Client: The target is Photosystem reaction center subunit H.

Target sequence: MPSIYAKGLTGKKVVATDGTEVGKLESVIADMRTGELINILIKPDISFDTSGLDMEGDFIRIPFVAVKAAKDVVTIDMNKLRYDTRDLASIEV

Starting binder: GPKELTPNDPSGLTIVGISESGKQVQLEFDEEEEYYRLPEEERYNPEFNGNITELRIFLSEDAPDVDLKKLRFPLEIQ

Here is the predicted structure of the unmutated complex.
């Protein structure tokens, strides 16, 4: 796994692949045993709709595999990350 | 073996250990050993000792420019 430098991620704006502005990268979660990055934590912009997203306090928790690019901005694929409460009602038995 | 990180910033990175049950503890950087360890008051706490499964690494603009894959940790938090 290639090196990942903290400065290359610090303060980055996060956008979705559809161009929606999401927020600002706050922190990353790493597996203690392997050192692999598991999640990113994003402080959402005040206007961003977090409905159905996995939240840790005020931060959106996104799987690191959803990160598609980390250049001037961090780009995430948000497809299938929103939990639709209508789907829960239709699945429940 | 690979060189350990050489911190140029005495504050180091802010790193929080996350236990198997999801409880959190801010780790302390030991400048002599050059690793992040449990704070003294938590060193023997079974919630954390030997029970840290994940690390949250904060990416403030003040963070040192370090390779996240080369951070070192003692056996007590692995």

Consultant: All structures and binding effects here are computed predictions, not laboratory measurements.

Client: The first trial changes the binder's loop residue K69, which rests against target M1. How does K69R stack up against the starting design on predicted binding?

Consultant: Roughly level. Arginine hydrogen-bonds to the backbone of target M1 and touches I4, but binder Q78 leaves target M32. The starting design remains the current lead.

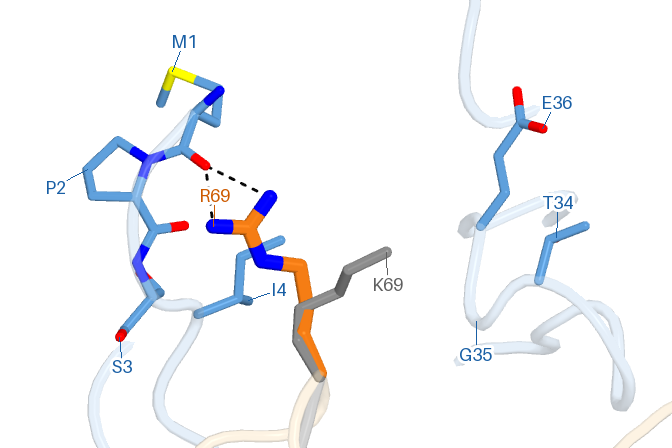
K69R near target M1 and I4, with the old side chain gray, the new one orange and target residues blue. The close-ups each come from a single predicted structure, whose polar contacts are dashed; a bond that most other predictions lack is treated as absent in the text.

Client: Binder Q24, in the second strand, hydrogen-bonds to target E56. True or false: Q24G would boost predicted affinity.

Consultant: False; it stays about level. Glycine makes no lasting target contact, so that hydrogen bond appears dispensable.

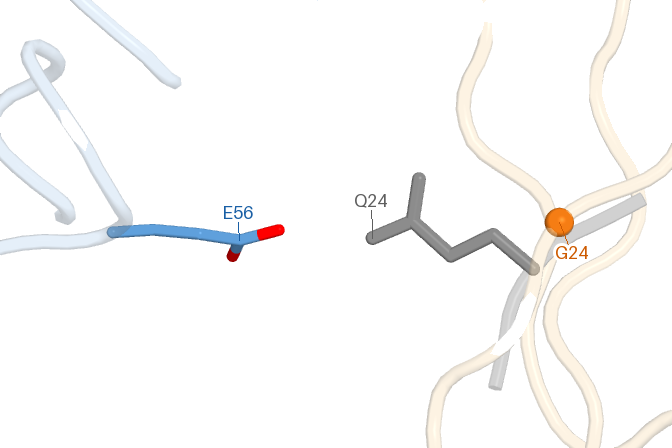
Q24G beside target E56.

Client: Binder R56, in the fifth strand, lies against target S27, I29 and L41, hydrogen-bonds to S27 and forms a salt bridge with target E56. Could R56S weaken the interaction?

Consultant: Yes, it is predicted to. Serine keeps only the hydrogen bond. It probably lacks both the reach to cover the target's strands and the charge to pair with its glutamate.

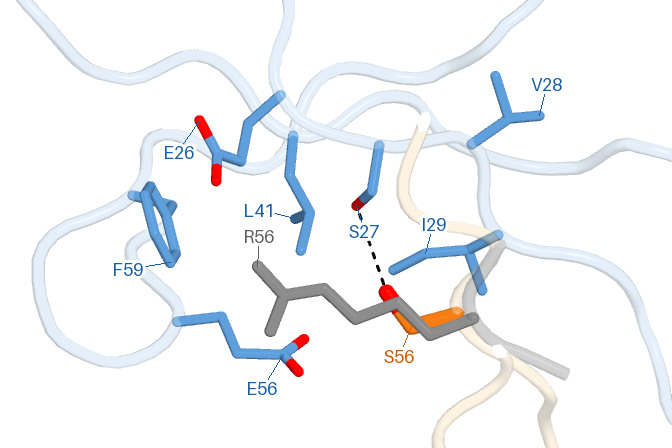
R56S with target S27, I29, L41 and E56.

Client: Binder V66, in a loop, makes a backbone hydrogen bond with target A6. Is V66K a help, a hindrance or neither?

Consultant: A predicted hindrance. The binder shifts, and lysine makes a backbone hydrogen bond to target K12 instead. Its positive charge may sit poorly near target K7 and K12.

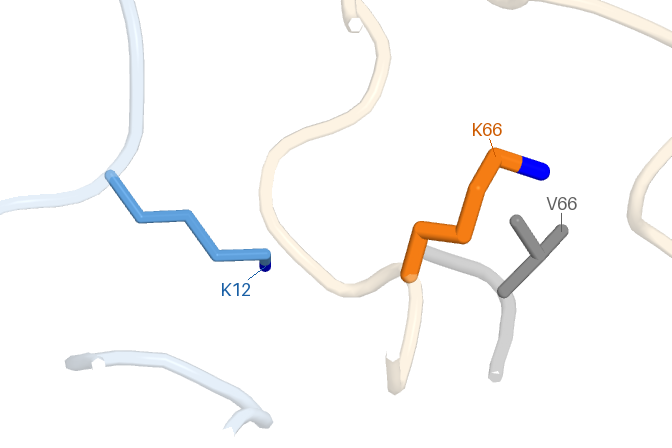
V66K near target K12, with the old binder overlaid on the new pose.

Client: Back at binder K69, against target M1, how does K69V compare with the current lead?

Consultant: About even in the predictions. Valine touches target M1, S3 and I4, so a long, positive side chain seems unnecessary here.

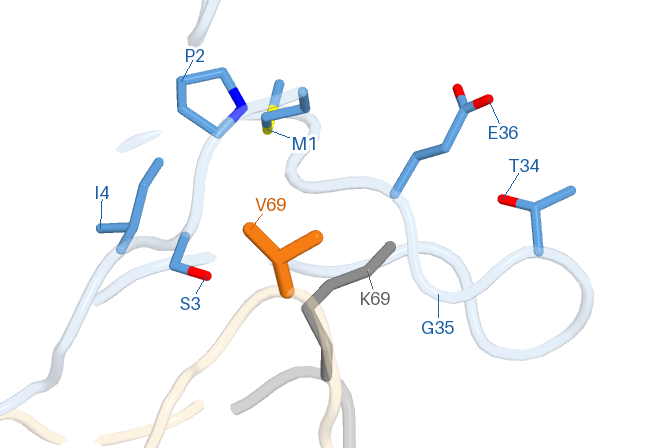
K69V beside target M1, S3 and I4.

Client: Binder L59, just past the fifth strand, nestles among target A6, L9, L25 and S27, and its backbone bonds with E26. True or false: L59N would raise affinity.

Consultant: False; predicted affinity falls. Asparagine still touches target A6, but its backbone bonds with L9 and T10 rather than E26. A polar amide probably suits this greasy patch poorly.

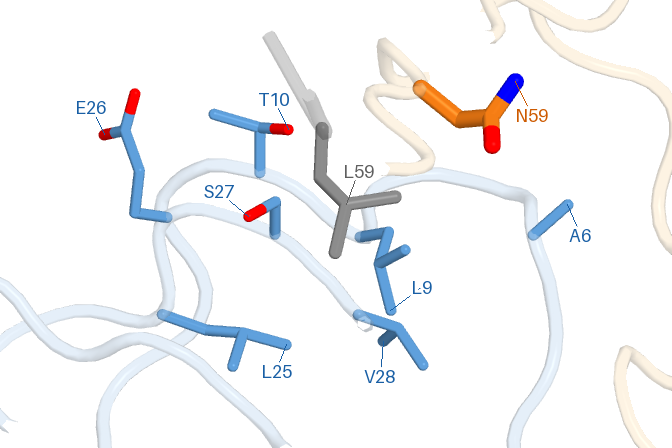
L59N with target A6, L9, T10, L25 and E26.

Client: The binder's loop residue L13 only grazes target A6. Could L13A weaken binding?

Consultant: Yes, a large drop is predicted. Alanine has no stable target contact, the binder moves, and its R56 loses the hydrogen bond to target S27. Leucine may support the binder's own fold.

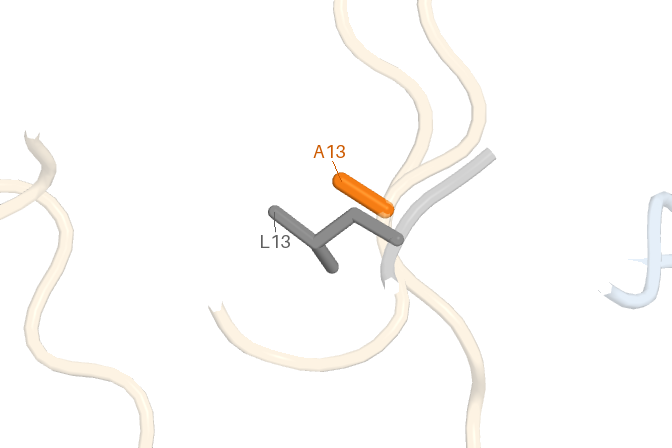
L13A, with the old binder overlaid on the new pose and no target residue close enough to draw.

Client: Binder F73, in a loop, leans on target M32. What is your verdict on F73Y?

Consultant: Neither help nor hindrance, as modelled. Tyrosine keeps that contact, suggesting that the ring does the work and the hydroxyl is tolerated.

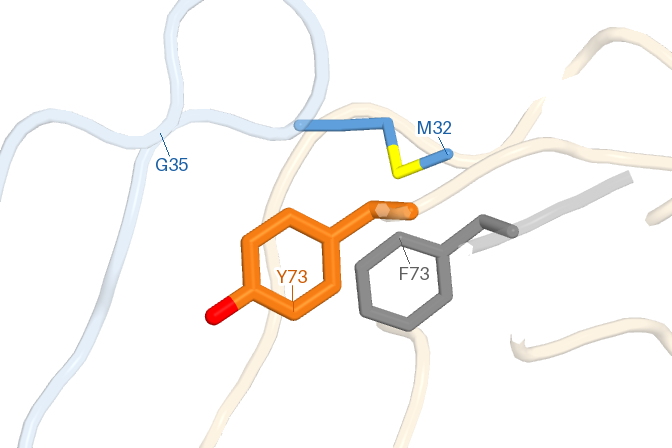
F73Y near target M32 and G35.

Client: Another binder loop residue, I52, also touches target M32. How does I52F stack up against the current lead?

Consultant: Behind it in predicted binding. Phenylalanine still meets target M32, but binder Q78 loses contact there and binder R56 loses its salt bridge. The bulkier ring may disturb the fit.

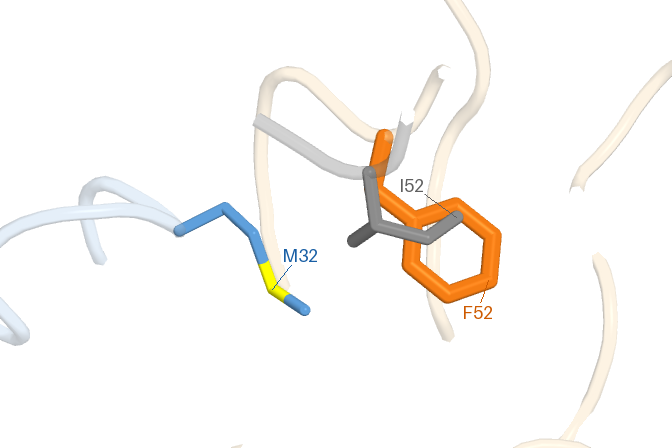
I52F beside target M32.

Client: Return to binder L59, against target L9 and L25. True or false: L59E would boost affinity.

Consultant: False; computed affinity goes down. Glutamate turns to target K7, G8 and L9, hydrogen-bonding to the backbone from G8 to T10 and abandoning L25 and E26. Burying a charge at leucine's site would probably be costly.

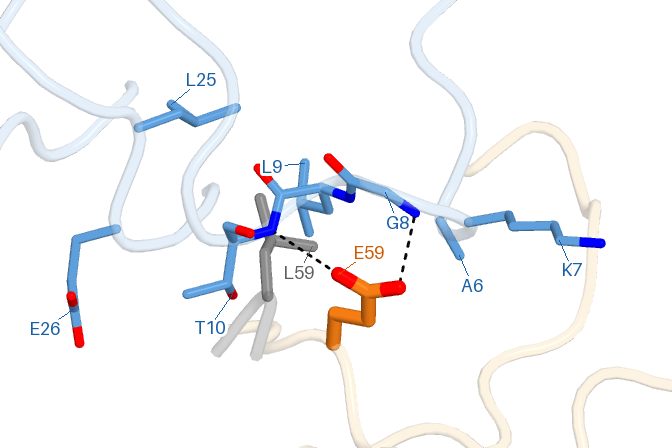
L59E with target K7, G8, L9, T10 and L25.

Client: Binder E54, in the fifth strand, lies against target I29 and I38. Could E54L weaken the interaction?

Consultant: Unlikely; it is predicted to strengthen it. Leucine touches only target I29, but a hydrocarbon side chain probably suits that isoleucine better than a carboxylate does, especially with acidic target D31 nearby. This design becomes the current lead.

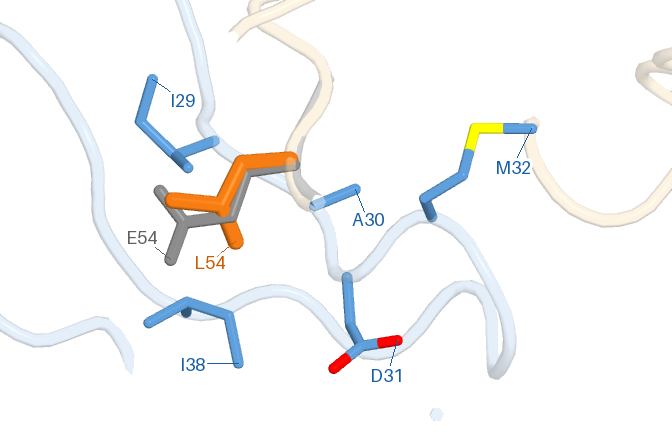
E54L with target I29, D31 and I38.

Client: In that design, binder K69 hydrogen-bonds to the backbone of target M1. Does K69S help, hinder or do neither?

Consultant: It helps greatly in the predictions. Serine pairs backbone to backbone with target I4 and touches Y5. Elsewhere, binder L55 reaches target M1 and binder S60 bonds with target E26. A small side chain may let the loop settle closer to the target's N-terminal segment. The current lead now carries E54L and K69S.

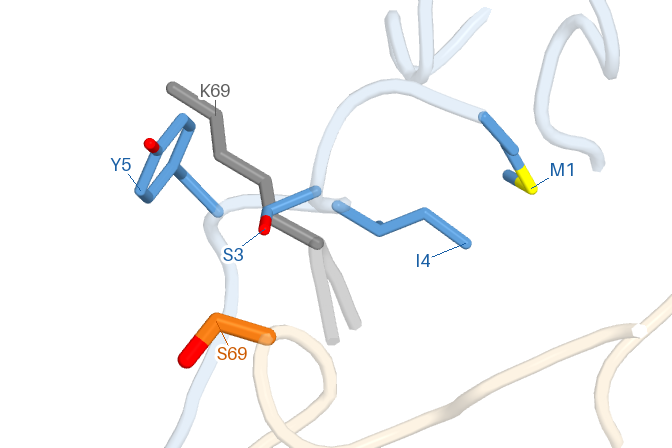
K69S with target M1, S3, I4 and Y5.

Client: Binder L59 now sits against target L9, L25 and V28, with backbone bonds to G11 and E26. How does L59Q compare with the current lead?

Consultant: Its predicted binding is far behind. The binder shifts, and glutamine hydrogen-bonds around target G8, L9 and T10. Again, polar contacts seem a poor trade for leucine's fit.

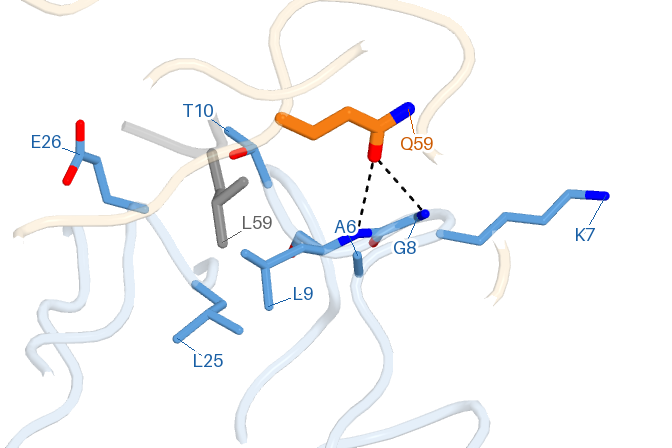
L59Q with target G8, L9, T10 and L25.

Client: Take the same leucine, against target L9, L25 and V28. True or false: L59M would boost affinity.

Consultant: False; predicted affinity drops sharply. Methionine touches target A6, L9 and V28, but the binder moves and the backbone bonds switch to L9 and T10. Hydrophobicity alone seems insufficient, and leucine's branched shape probably matters.

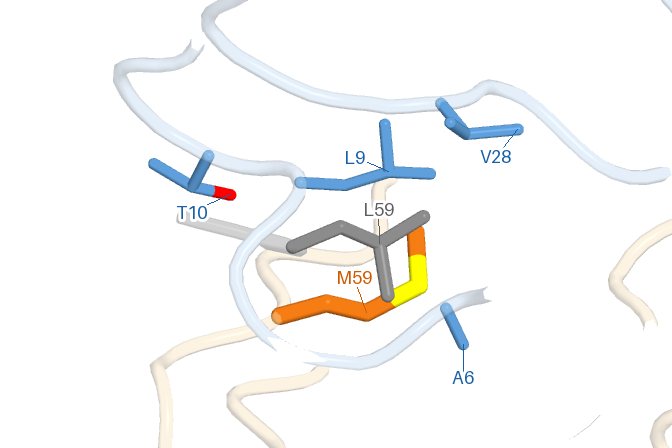
L59M with target A6, L9, T10 and V28, the old binder overlaid on the new pose.

Client: The binder's loop residue D67 touches target K7. Could D67E weaken binding?

Consultant: Yes, considerably, according to the prediction. Glutamate hydrogen-bonds to target S3 and touches Y5, while the binder shifts and its L59 loses the bonds to target G11 and E26. The charge is unchanged, so the extra length is the likely cause.

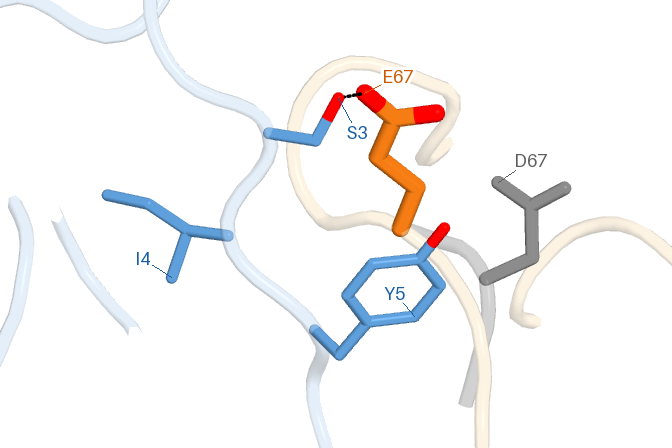
D67E with target S3, I4 and Y5, the old binder overlaid on the new pose.

Client: Binder L71, further along that loop, just brushes target I4. Your verdict on L71A?

Consultant: A major predicted hindrance. Alanine only skims target G35, while binder L55 leaves target M1 and binder L59 leaves target V28. Leucine may brace the loop from within.

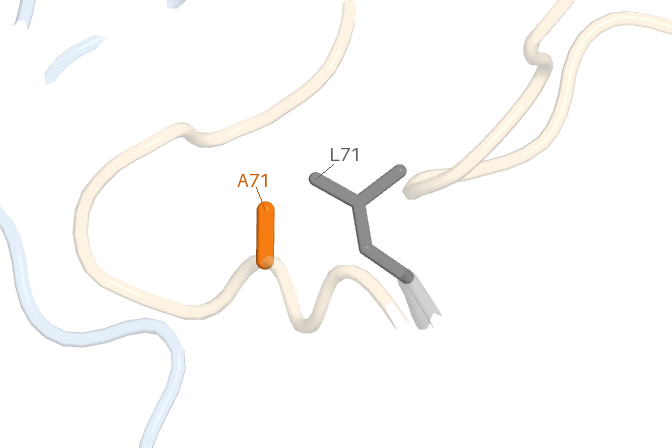
L71A, with the old binder overlaid on the new pose and no target residue near enough to show.

Client: Binder S69 pairs with the backbone of target I4 and touches Y5. How does S69T stack up against the current lead?

Consultant: Far behind in modelled binding. Threonine touches target M1, S3 and I4, as valine did, and loses the backbone pairing. Lysine and arginine lack that pairing too, which suggests that serine's small size permits it.

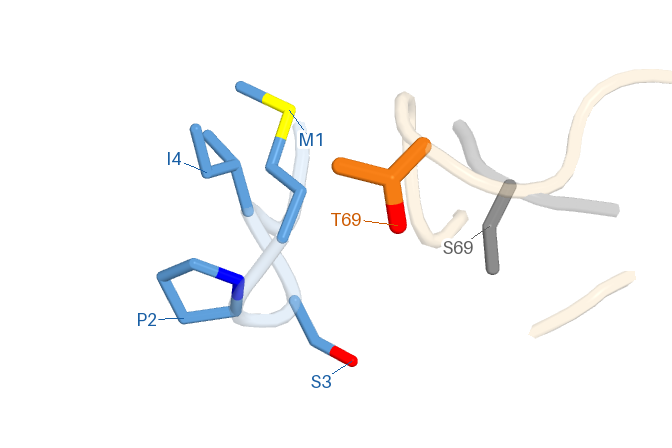
S69T with target M1, S3 and I4, the old binder overlaid on the new pose.

Client: The binder's last residue, Q78, touches target M1 and M32 and hydrogen-bonds to the M1 backbone. True or false: Q78R would raise affinity.

Consultant: False; a steep fall is predicted. Arginine holds no target contact, and binder L68 loses its backbone bond with target A6. A long, charged side chain may fit poorly beside those methionines.

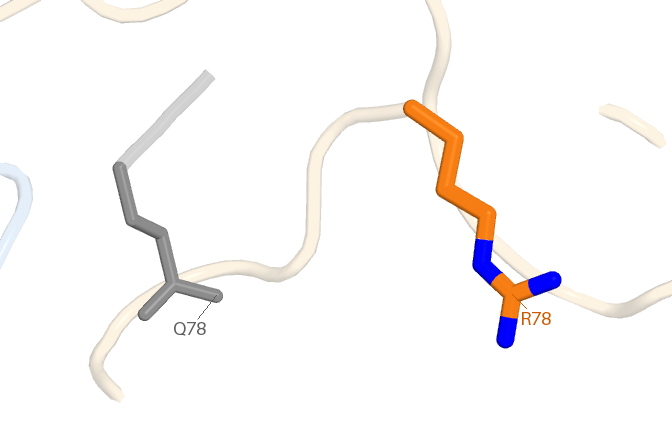
Q78R, with the old binder overlaid on the new pose and no target residue in drawing range.

Client: Binder F73 now rests on target M1 as well as M32. Could F73S weaken the interaction?

Consultant: Yes, the predicted loss is large. Serine scarcely reaches target M32, the binder shifts, and its R56 loses the salt bridge to target E56. Since tyrosine was tolerated, the missing ring is the likely reason.

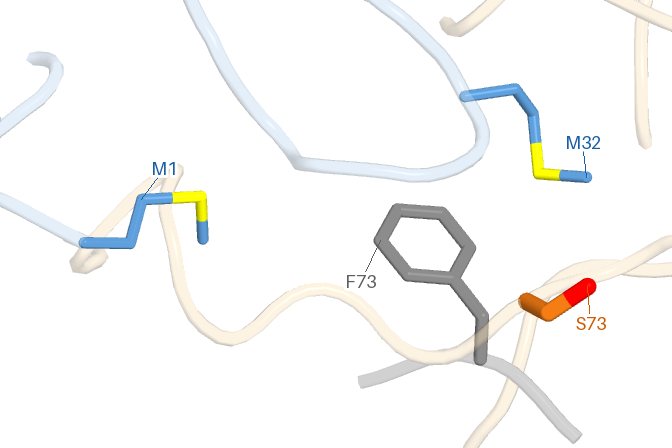
F73S near target M1 and M32.

Client: Which design is best overall?

Consultant: The one carrying E54L and K69S. It has a confidently modelled interface and is predicted to bind far better than the start.

Final sequence: GPKELTPNDPSGLTIVGISESGKQVQLEFDEEEEYYRLPEEERYNPEFNGNITLLRIFLSEDAPDVDLSKLRFPLEIQ

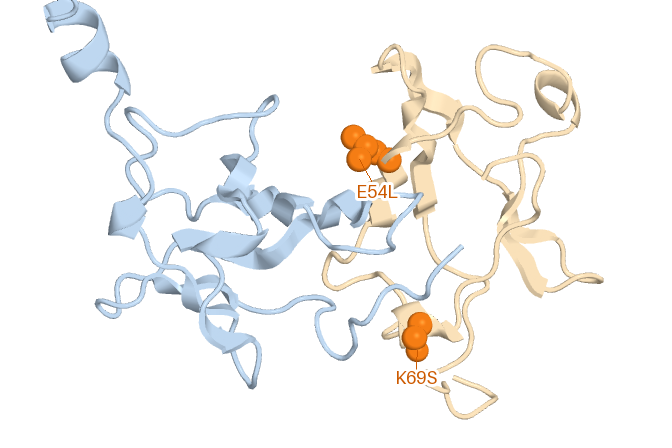
The final complex, with the target pale blue, the binder pale orange and the changed side chains as orange spheres.

Client: What does this target want from a binder?

Consultant: The predictions favor a strand that pairs with the target's backbone from E26 to M32, through binder T53, L55, I57 and the adjoining L59 and S60. Along it, they favor leucine at 54 against target I29, and arginine at 56, reaching target E26 and E56. At 59, leucine against target L9, L25 and V28 outdoes every replacement tried.

They also favor a loop that follows the target's N-terminal segment, with a short aspartate at binder 67 and a small serine at 69. Target M1 and M32 are best met by an aromatic ring at binder 73 and glutamine at 78. Binder Q24 seems to matter little.

The changes to avoid are polar residues or methionine at binder 59, serine at 56 or 73, extra bulk at 52, 67 or 69, and positive charge at 66 or 78. The predictions also favor keeping binder L13 and L71, which hardly meet the target but may hold the binding surface in shape.